Substitutions in an antibody Fv modelled against PRTRC system protein C

The target was PRTRC system protein C from Acidithiobacillus, possibly a single domain of it.

Target sequence: MQEAMQMKFMYNGVELPAPEGATPAQVKDDLAAAFYPELNTAEIRGPRIEGNTMVYEFVRAAGTKGKGGH

Starting Fv, numbered sequentially along each chain: VH: QVQLVQSGGEVKKPGASVKVSCKASGYTLTKGAVSWVRQAPGQGLEWMGWILLRRSFAKYAQKVQGRVSMTIDTHTSTANMELRSLRSDDTAVYYCAKIVGVEDSSGGYHRQDVWGQGTTVTVSS VL: DVVMTQSPLSLPVTLGQPASISCRSSQSLVDSNGNTHLSWFQQRPGQSPRRLIYKNSNRASGVPDRFSGSGSGTDFTLKISRVEAEDVGVYYCMQNMPFTSTFGGGTKVEIK

Modelled complex:
């Protein structure tokens, strides 16, 4: 019996909630719509492998500054 | 134009269940989240949970975990919250709310809440 | 769970004067990128709540600029620079870290 790789999604050092089976793009779109509008322009980086887990990270695009918009 | 309209007040006995509905008017609930907040008479606000609309994925407050279910009916643009095994301390006004992001001319996002009018649930023997 | 403590419980105010409401969290609300997961809400008598401030210092759409939020870490303040009659109501702070929420107990603002 093989154990499937798990997925984990990170933004700004915080693990994000995600439904089972959601893709990185779906998680980004859902969380942008619900909680983090700045994720609409974020880059998806990864995966990096940590044990049995594929870790994806959402990163704001280059040139985006926290002081530039509110 | 955008409104959340909730179902009417209810009187229940301890041990029963209640289902509160929250229907969007002026737009379709297709993405984002709906949150549920309650307020007992003369008390402050208490967060109950939220549901993501596209995935039917929910998080609940620990105090109500195991007794609450939140669902979405996309055909009717209606979010539902069911609270089971009611107790007298579940007597409260129940609110639904949705955050809407509004992009300004400088490219930033502002937040704006839309709240339902509240639904009074009374639990008495 | 994160505990949110507000003071004072009741705040009588004079029209045209400033007012301040305090909120303290049992743990830091600042994430690793410096974002603060703190909001302020207003509930006028007989009405549904309304968000005034998100991310500690950002006014929600349509909120007058006499409302401002400040503070860091675990200590937060909502200020009203010049109180108006429509500012009567109960004010709540709220944290949402990490994706659950806890309200403070509320501060009732009334004109004296």
């Amino acid at each position: 019996m093989q154990e499937a790789m798990q997925m984990k999604f990170m933004y700004n050092g915080v693990e994000l909630p995600a439904p089972e089976g959601a893709t990185p793009a779906q998680v980004k779109d859902d969380l942008a719509a619900a909680f983090y509008p700045e994720l609409n322009t974020a880059e998806i980086r990864g995966p990096r492998i940590e044990g049995n887990t594929m870790v994806y990270e959402f990163v704001r695009a280059a040139g985006t500054k926290g002081k530039g918009g509110h | 134009q955008v409104q959340l309209v909730q179902s009417g007040g209810e009187v229940k006995k301890p041990g029963a269940s209640v289902k509160v509905s929250c229907k969007a008017s002026g737009y379709t609930l297709t993405k984002g989240a709906v949150s549920w907040v309650r307020q007992a008479p003369g008390q402050g606000l208490e967060w109950m949970g939220w549901i993501l609309l596209r995935r039917s994925f929910a998080k609940y407050a620990q105090k109500v975990q195991g007794r609450v279910s939140m669902t979405i009916d996309t055909h009717t643009s209606t979010a539902n919250m069911e609270l089971r095994s009611l107790r007298s301390d579940d007597t409260a006004v129940y609110y639904c709310a949705k955050i809407v992001g509004v992009e300004d001319s400088s490219g930033g996002y502002h937040r704006q809440d839309v709240w339902g009018q509240g639904t009074t649930v009374t639990v008495s023997s | 769970d994160v505990v949110m403590t507000q003071s004072p419980l009741s705040l009588p105010v004079t029209l045209g004067q400033p007012a301040s409401i305090s909120c303290r969290s049992s743990q830091s609300l600042v994430d690793s990128n410096g974002n603060t997961h703190l909001s302020w809400f207003q509930q006028r008598p007989g009405q549904s709540p309304r968000r005034l401030i998100y991310k500690n210092s950002n006014r929600a759409s349509g909120v007058p600029d006499r409302f401002s939020g400040s503070g860091s870490g675990t200590d937060f303040t909502l200020k009203i620079s010049r109180v108006e009659a429509e500012d009567v109501g109960v004010y709540y702070c709220m944290q949402n870290m990490p994706f659950t929420s806890t309200f403070g107990g509320g501060t009732k603002v009334e004109i004296k």

All structures and effects on binding described here came from prediction, with no laboratory measurement.

With the starting Fv as the template, the first candidate carried VH Lys31Trp/Arg55Tyr and VL Asn33Leu. Lys31 had rested on target Ala33, Arg55 had lain against Pro19 and Gln26 while forming a salt bridge with Asp30, and Asn33 had hydrogen-bonded to Asn12. Computed binding went down. The complex could not be modelled reliably, so the loss could not be traced to any one substitution.

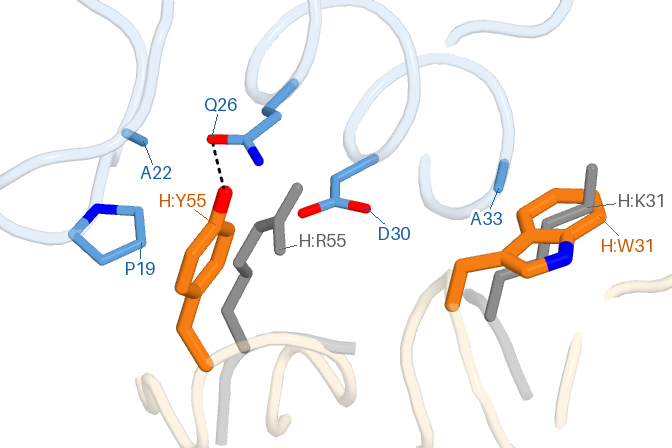
VH Lys31Trp and Arg55Tyr near target Pro19, Gln26, Asp30 and Ala33, with old side chains gray, new ones orange and target residues blue. The close-ups each come from a single predicted structure, whose polar contacts are dashed; the text counts only contacts that most of the models share.

VL Ser32Asn altered a CDR-L1 serine that only grazed target Asn12. Predicted binding was about the same. The asparagine packed on Asn12 and hydrogen-bonded to its backbone, and VH Lys31 gained a salt bridge with target Asp29. Such polar contacts may merely have replaced bonds to water.

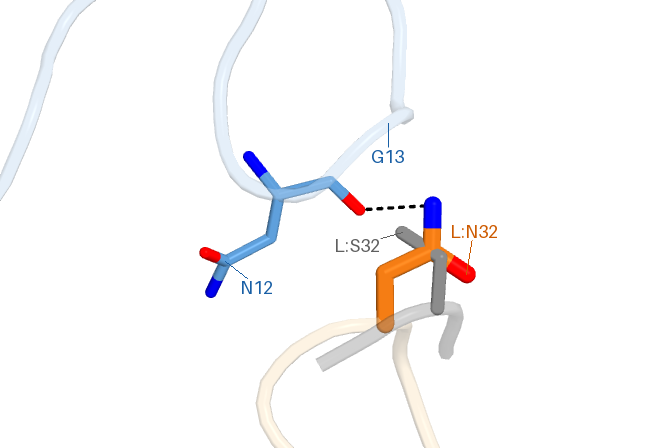
VL Ser32Asn beside target Asn12 and Gly13.

Next door, VL Asn33His replaced the asparagine that hydrogen-bonded to target Asn12. Computed binding hardly moved. The histidine's contacts remained uncertain, but the result suggested that asparagine was not essential here.

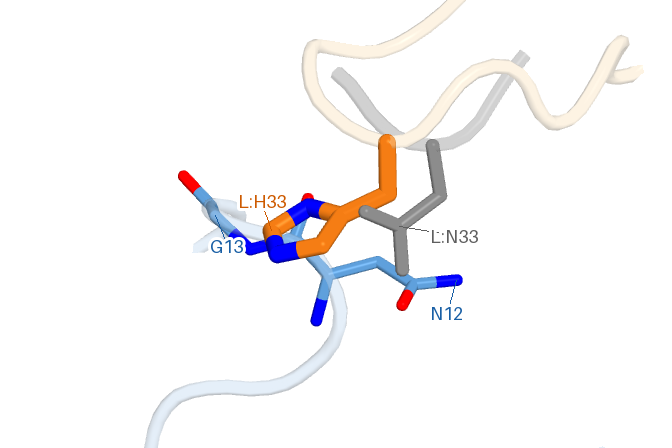
VL Asn33His beside target Asn12 and Gly13.

Another candidate combined VH Ala33Tyr/Arg55Tyr with VL Phe99Ile. Ala33 had lightly touched target Ala34 and Phe35, Arg55 had paired with Asp30, and Phe99 in CDR-L3 had packed against Leu16, Pro17, Phe35 and Tyr36. It was predicted to bind worse, and no dependable binding geometry emerged. Crowding by the tyrosines and loss of the phenyl ring were both possible causes.

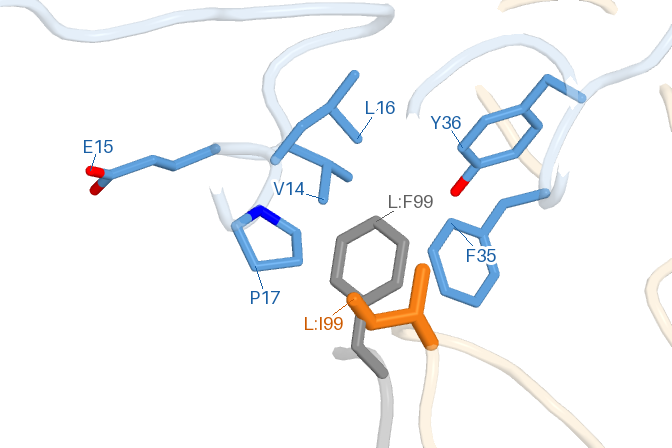
VL Phe99Ile with target Leu16, Pro17, Phe35 and Tyr36.

VH Leu52Gln/Phe57Leu changed two CDR-H2 residues. Leu52 had brushed target Asp30, Ala34 and Phe35, and Phe57 had covered Pro17, Ala18 and Pro19. Predicted binding was weaker, with the arrangement of the complex unclear. A polar amide may have suited the largely nonpolar surroundings poorly, although the two effects could not be separated.

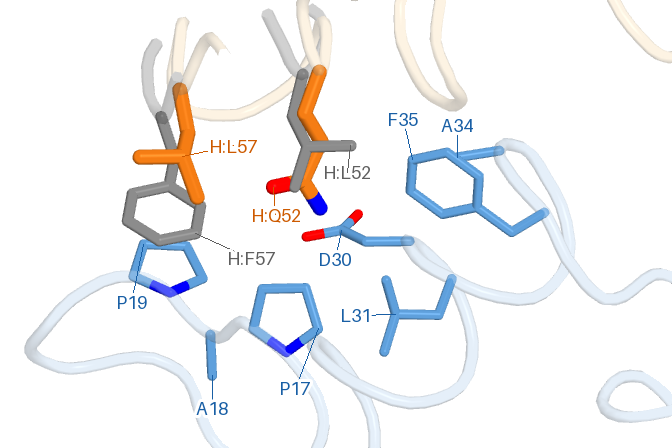
VH Leu52Gln and Phe57Leu near target Pro17, Pro19, Asp30, Ala34 and Phe35.

VH Arg55Val shortened the side chain that lay along target Pro19 and Gln26 and paired with Asp30. Computed binding went up, and this candidate became the template. Valine packed against Pro19, Ala22, Gln26 and Val27. Its backbone and that of VH Gly32 hydrogen-bonded to target Asp30, while VH Leu52 settled onto Asp30 and Leu31. A compact nonpolar group probably let the loop approach the target helix more closely, outweighing the salt bridges to Asp30 lost by both Arg55 and VH Arg54.

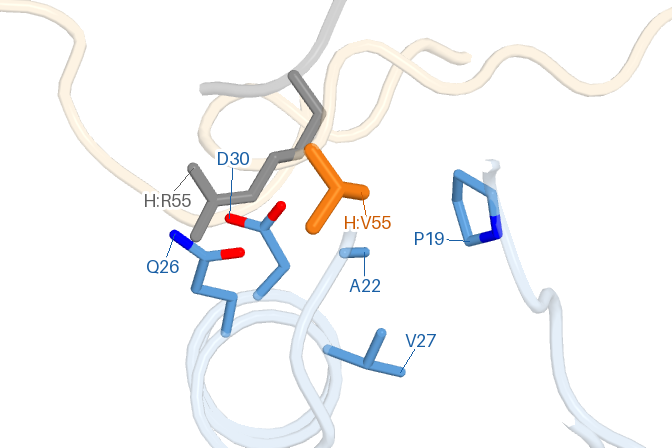
VH Arg55Val among target Pro19, Ala22, Gln26, Val27 and Asp30.

VH Leu53Arg was then paired with VL Asn58Lys. The leucine had made only slight contact with target Asp30, and the asparagine with Lys67 and Gly68. Predicted binding was far weaker, and the model gave no trustworthy placement. The arginine may have disturbed CDR-H2, or the lysine may have been repelled by target Lys67.

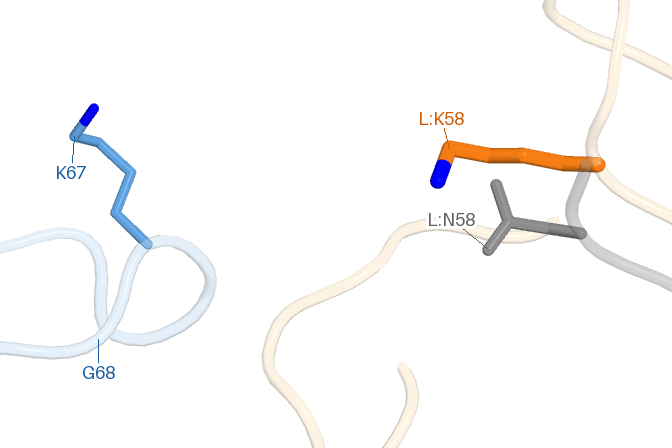
VL Asn58Lys near target Lys67 and Gly68.

VL Asn33Ala removed an amide that, in this template, hydrogen-bonded to target Tyr11 and Asn12. The candidate was predicted to bind about as well as before. Alanine still rested on Asn12, and the hydrogen bonds appeared dispensable, in keeping with the histidine result.

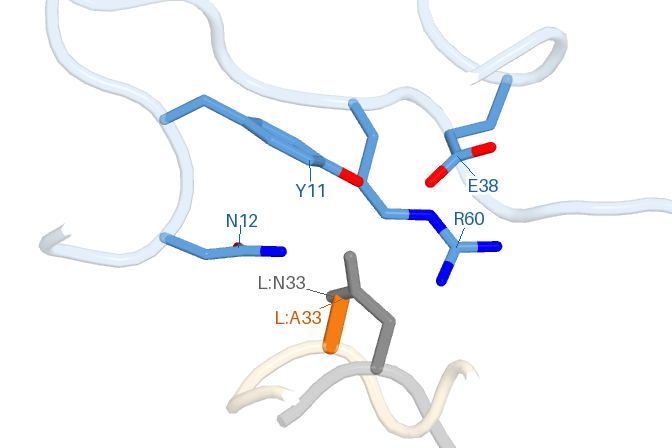
VL Asn33Ala with target Tyr11, Asn12, Glu38 and Arg60.

The next candidate joined VH Arg111Lys to VL Tyr54Arg/Phe99Val. Arg111 in CDR-H3 had skimmed target Ala34 and Pro37, framework Tyr54 had no lasting contact, and Phe99 had packed on Leu16, Pro17, Phe35 and Tyr36. Computed binding went down. Lys111 only grazed target Ala32 and Ala33, Arg54 made no stable contact, and Val99 retained just Pro17. VL Asp31 also came near the like-charged target Glu38. The lost aromatic packing was a plausible cause, though it was not tested alone.

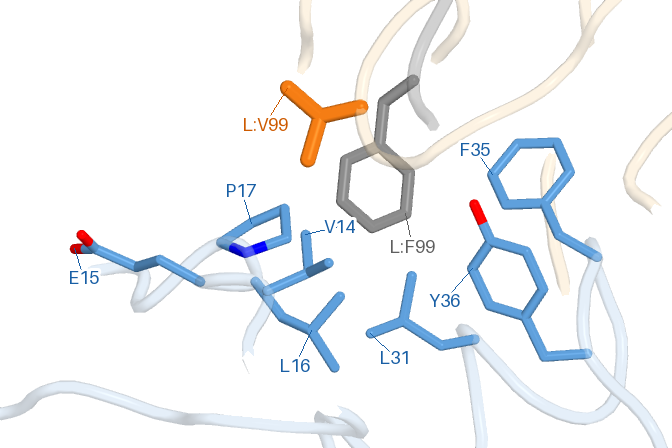
VL Phe99Val with target Leu16, Pro17, Phe35 and Tyr36.

In VH Phe57Leu/Gly108Tyr/Tyr109Glu, the phenylalanine had lain on target Pro17 and Pro19, while neither CDR-H3 residue had touched the target consistently. This candidate was predicted to bind far better and became the template. The Fv shifted so that Leu57 packed against target Leu16, Ala18 and Pro19, VH Trp50 reached Leu16 and Leu31, and VH Ala33 met Phe35. VH Val55 gave up its contacts with Pro19 and Asp30. The shift apparently improved nonpolar packing, but Leu57 could not be given sole credit. It had appeared earlier in a weaker candidate, and Tyr108 and Glu109, though still without lasting contacts, may have reshaped their loop.

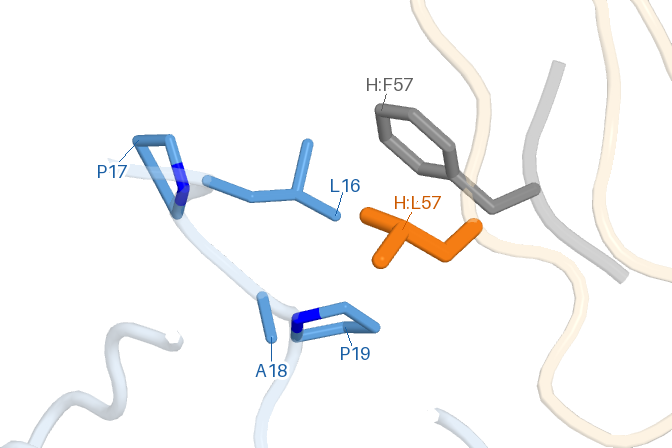
VH Phe57Leu against target Leu16, Pro17, Ala18 and Pro19.

VL Phe99Gln put an amide in place of a ring now surrounded by target Tyr11, Val14, Glu15, Leu16, Leu31 and Tyr36. Computed binding went down sharply, and no reliable complex was obtained. Together with the weaker candidates containing isoleucine or valine here, this single substitution suggested that the pocket needed a large nonpolar side chain, probably an aromatic one.

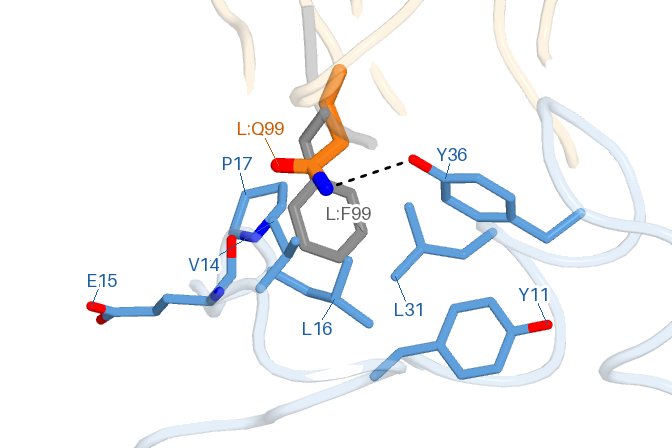
VL Phe99Gln with target Tyr11, Val14, Leu16, Leu31 and Tyr36.

VH Leu52Phe and VL Asn33Gln enlarged residues that packed, respectively, on target Asp30 and Leu31 and on target Arg60. Predicted binding was much weaker. Phe52 additionally reached Phe35, and Gln33 moved onto Tyr11 and Asn12. The Fv shifted, however, pulling VH Trp50 off target Leu16 and Leu31 and VH Ala33 off Phe35. The added bulk at one or both positions may have forced it out of its closer fit.

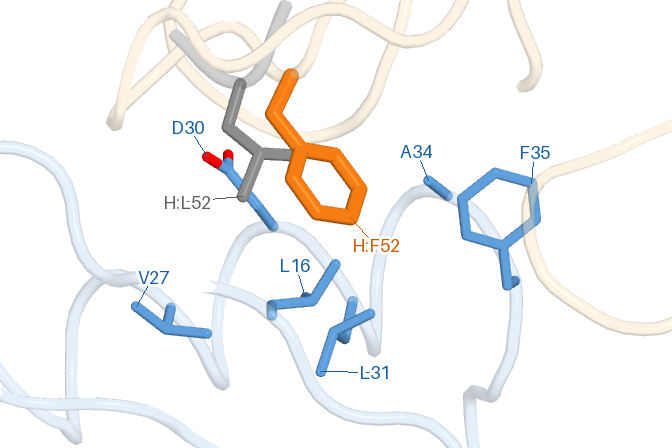
VH Leu52Phe near target Asp30, Leu31 and Phe35.

VL Pro98Val replaced a CDR-L3 proline that sat against target Tyr11 and Tyr36. The candidate was predicted to bind far worse. Valine touched Asn12 and Val14 instead. Although the VL Phe99 backbone gained a hydrogen bond to Tyr36, CDR-L1 lost hydrogen bonds to Tyr11 and Asn12 and packing on Glu38. The rigid proline ring had probably both fitted the tyrosines and held the loop in shape.

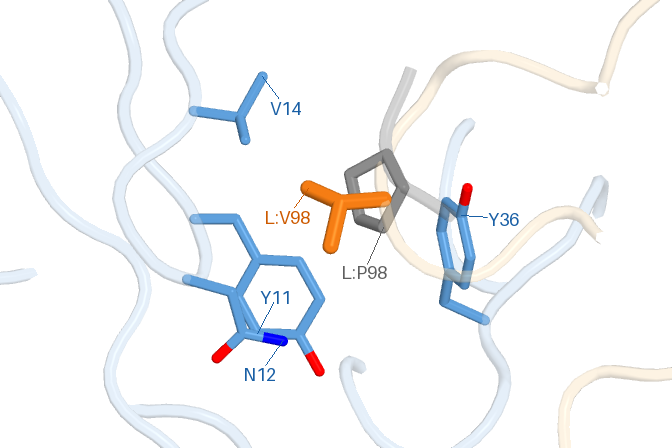
VL Pro98Val with target Tyr11, Asn12, Val14 and Tyr36.

VH Ser35Trp/Leu57Trp replaced a serine at the edge of target Phe35 and the leucine covering Leu16, Ala18 and Pro19. Computed binding went down steeply. Trp35 found no stable partner, and Trp57 lay on target Pro17 and Pro19, as phenylalanine once had. In the shifted complex, VH Trp50 lost target Leu16 and Leu31, and VH Arg111 lost Pro37. One or both new rings were probably too large for the template's fit.

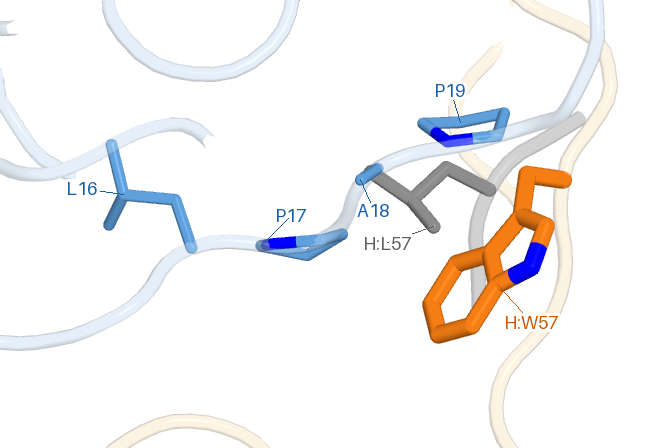
VH Leu57Trp against target Leu16, Pro17, Ala18 and Pro19.

VH Gly32Asp added an acidic side chain where the CDR-H1 backbone hydrogen-bonded to target Asp30. Predicted binding was essentially unchanged. Asp32 made no lasting contact, VH Leu53 lost its backbone bond to Asp30, and VH Lys31 left target Ala33. Meanwhile VH Arg54 switched its salt bridge from Asp29 to Asp30, and VH Leu52 reached Phe35. Gains and losses seemed to cancel.

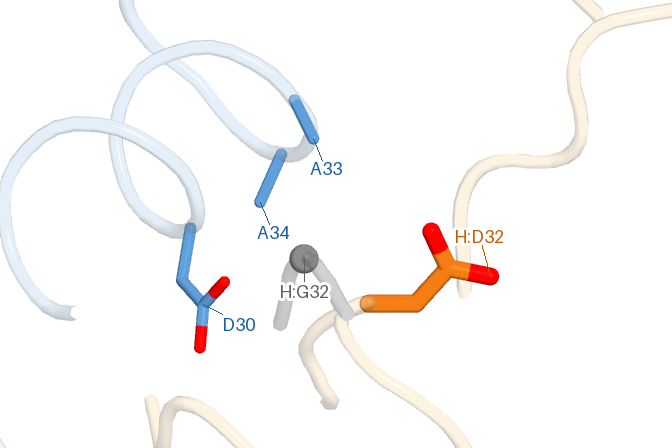
VH Gly32Asp near target Asp30, Ala33 and Ala34.

VH Lys31Arg and VL His37Tyr altered residues that packed on target Ala33 and Tyr36, respectively. Predicted binding was stronger, and both substitutions entered the template. Arg31 kept the Ala33 contact and added a salt bridge with Asp29. Tyr37 stayed on Tyr36 and hydrogen-bonded to Tyr11, Asn12 and Glu38, while VL Asp31 moved its hydrogen bond from Tyr11 to Asn12. Each longer side chain preserved existing packing while reaching polar partners, so either or both could have produced the gain.

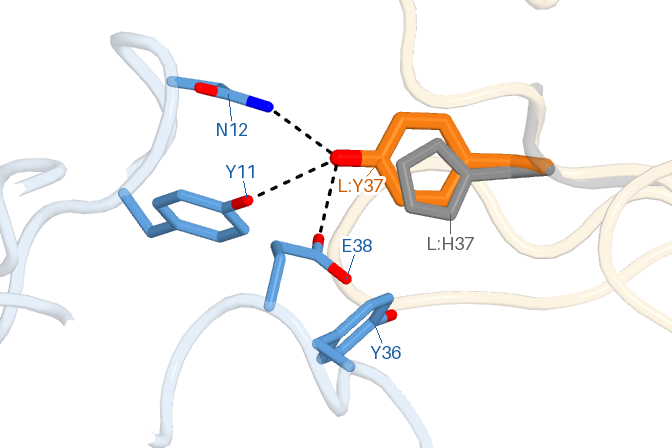
VL His37Tyr among target Tyr11, Asn12, Tyr36 and Glu38.

That candidate was the best overall, carrying VH Lys31Arg/Arg55Val/Phe57Leu/Gly108Tyr/Tyr109Glu and VL His37Tyr. Its interface was modelled with confidence, and it was predicted to bind far better than the starting Fv.

Final sequence: VH: QVQLVQSGGEVKKPGASVKVSCKASGYTLTRGAVSWVRQAPGQGLEWMGWILLRVSLAKYAQKVQGRVSMTIDTHTSTANMELRSLRSDDTAVYYCAKIVGVEDSSGYEHRQDVWGQGTTVTVSS VL: DVVMTQSPLSLPVTLGQPASISCRSSQSLVDSNGNTYLSWFQQRPGQSPRRLIYKNSNRASGVPDRFSGSGSGTDFTLKISRVEAEDVGVYYCMQNMPFTSTFGGGTKVEIK

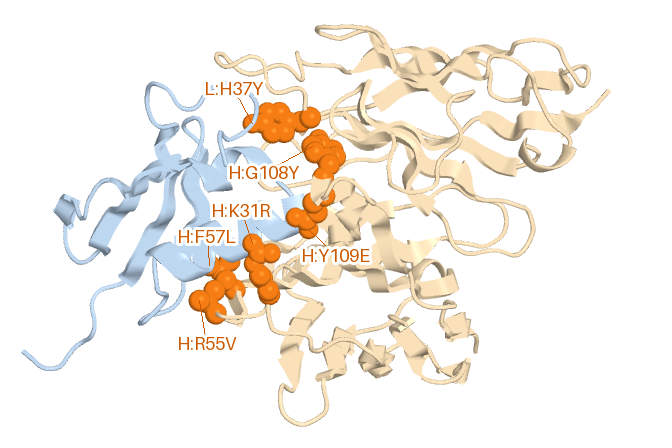
The whole final complex, with the target pale blue, the Fv pale orange and side chains differing from the start as orange spheres.

The predictions favored a binder that closely covered the nonpolar surface formed by target Tyr11, Val14, Leu16, Leu31, Phe35 and Tyr36. The clearest preferences were for the aromatic ring of VL Phe99 and the rigid VL Pro98 beside it. VH Trp50 extended this packing, and the best design placed compact aliphatic residues at VH 52, 55 and 57, against target Leu31, Val27 and the Leu16 to Pro19 stretch.

Around that core, the favored arrangement had arginines at VH 31 and 54 pairing with target Asp29, and backbone groups of CDR-H1 and CDR-H2 bonding to Asp30. VH Arg111 bonded to the backbone of the target helix, while VL Tyr37 and Lys55 engaged target Glu38. Changing polar contacts at VL 32 or 33 alone made little difference. The predictions argued against a polar residue at VL 99 or loss of the proline at VL 98. Less certainly, since these were tried only in combination, they also disfavored smaller side chains at VL 99 and bulky rings at VH 52, 55 and 57.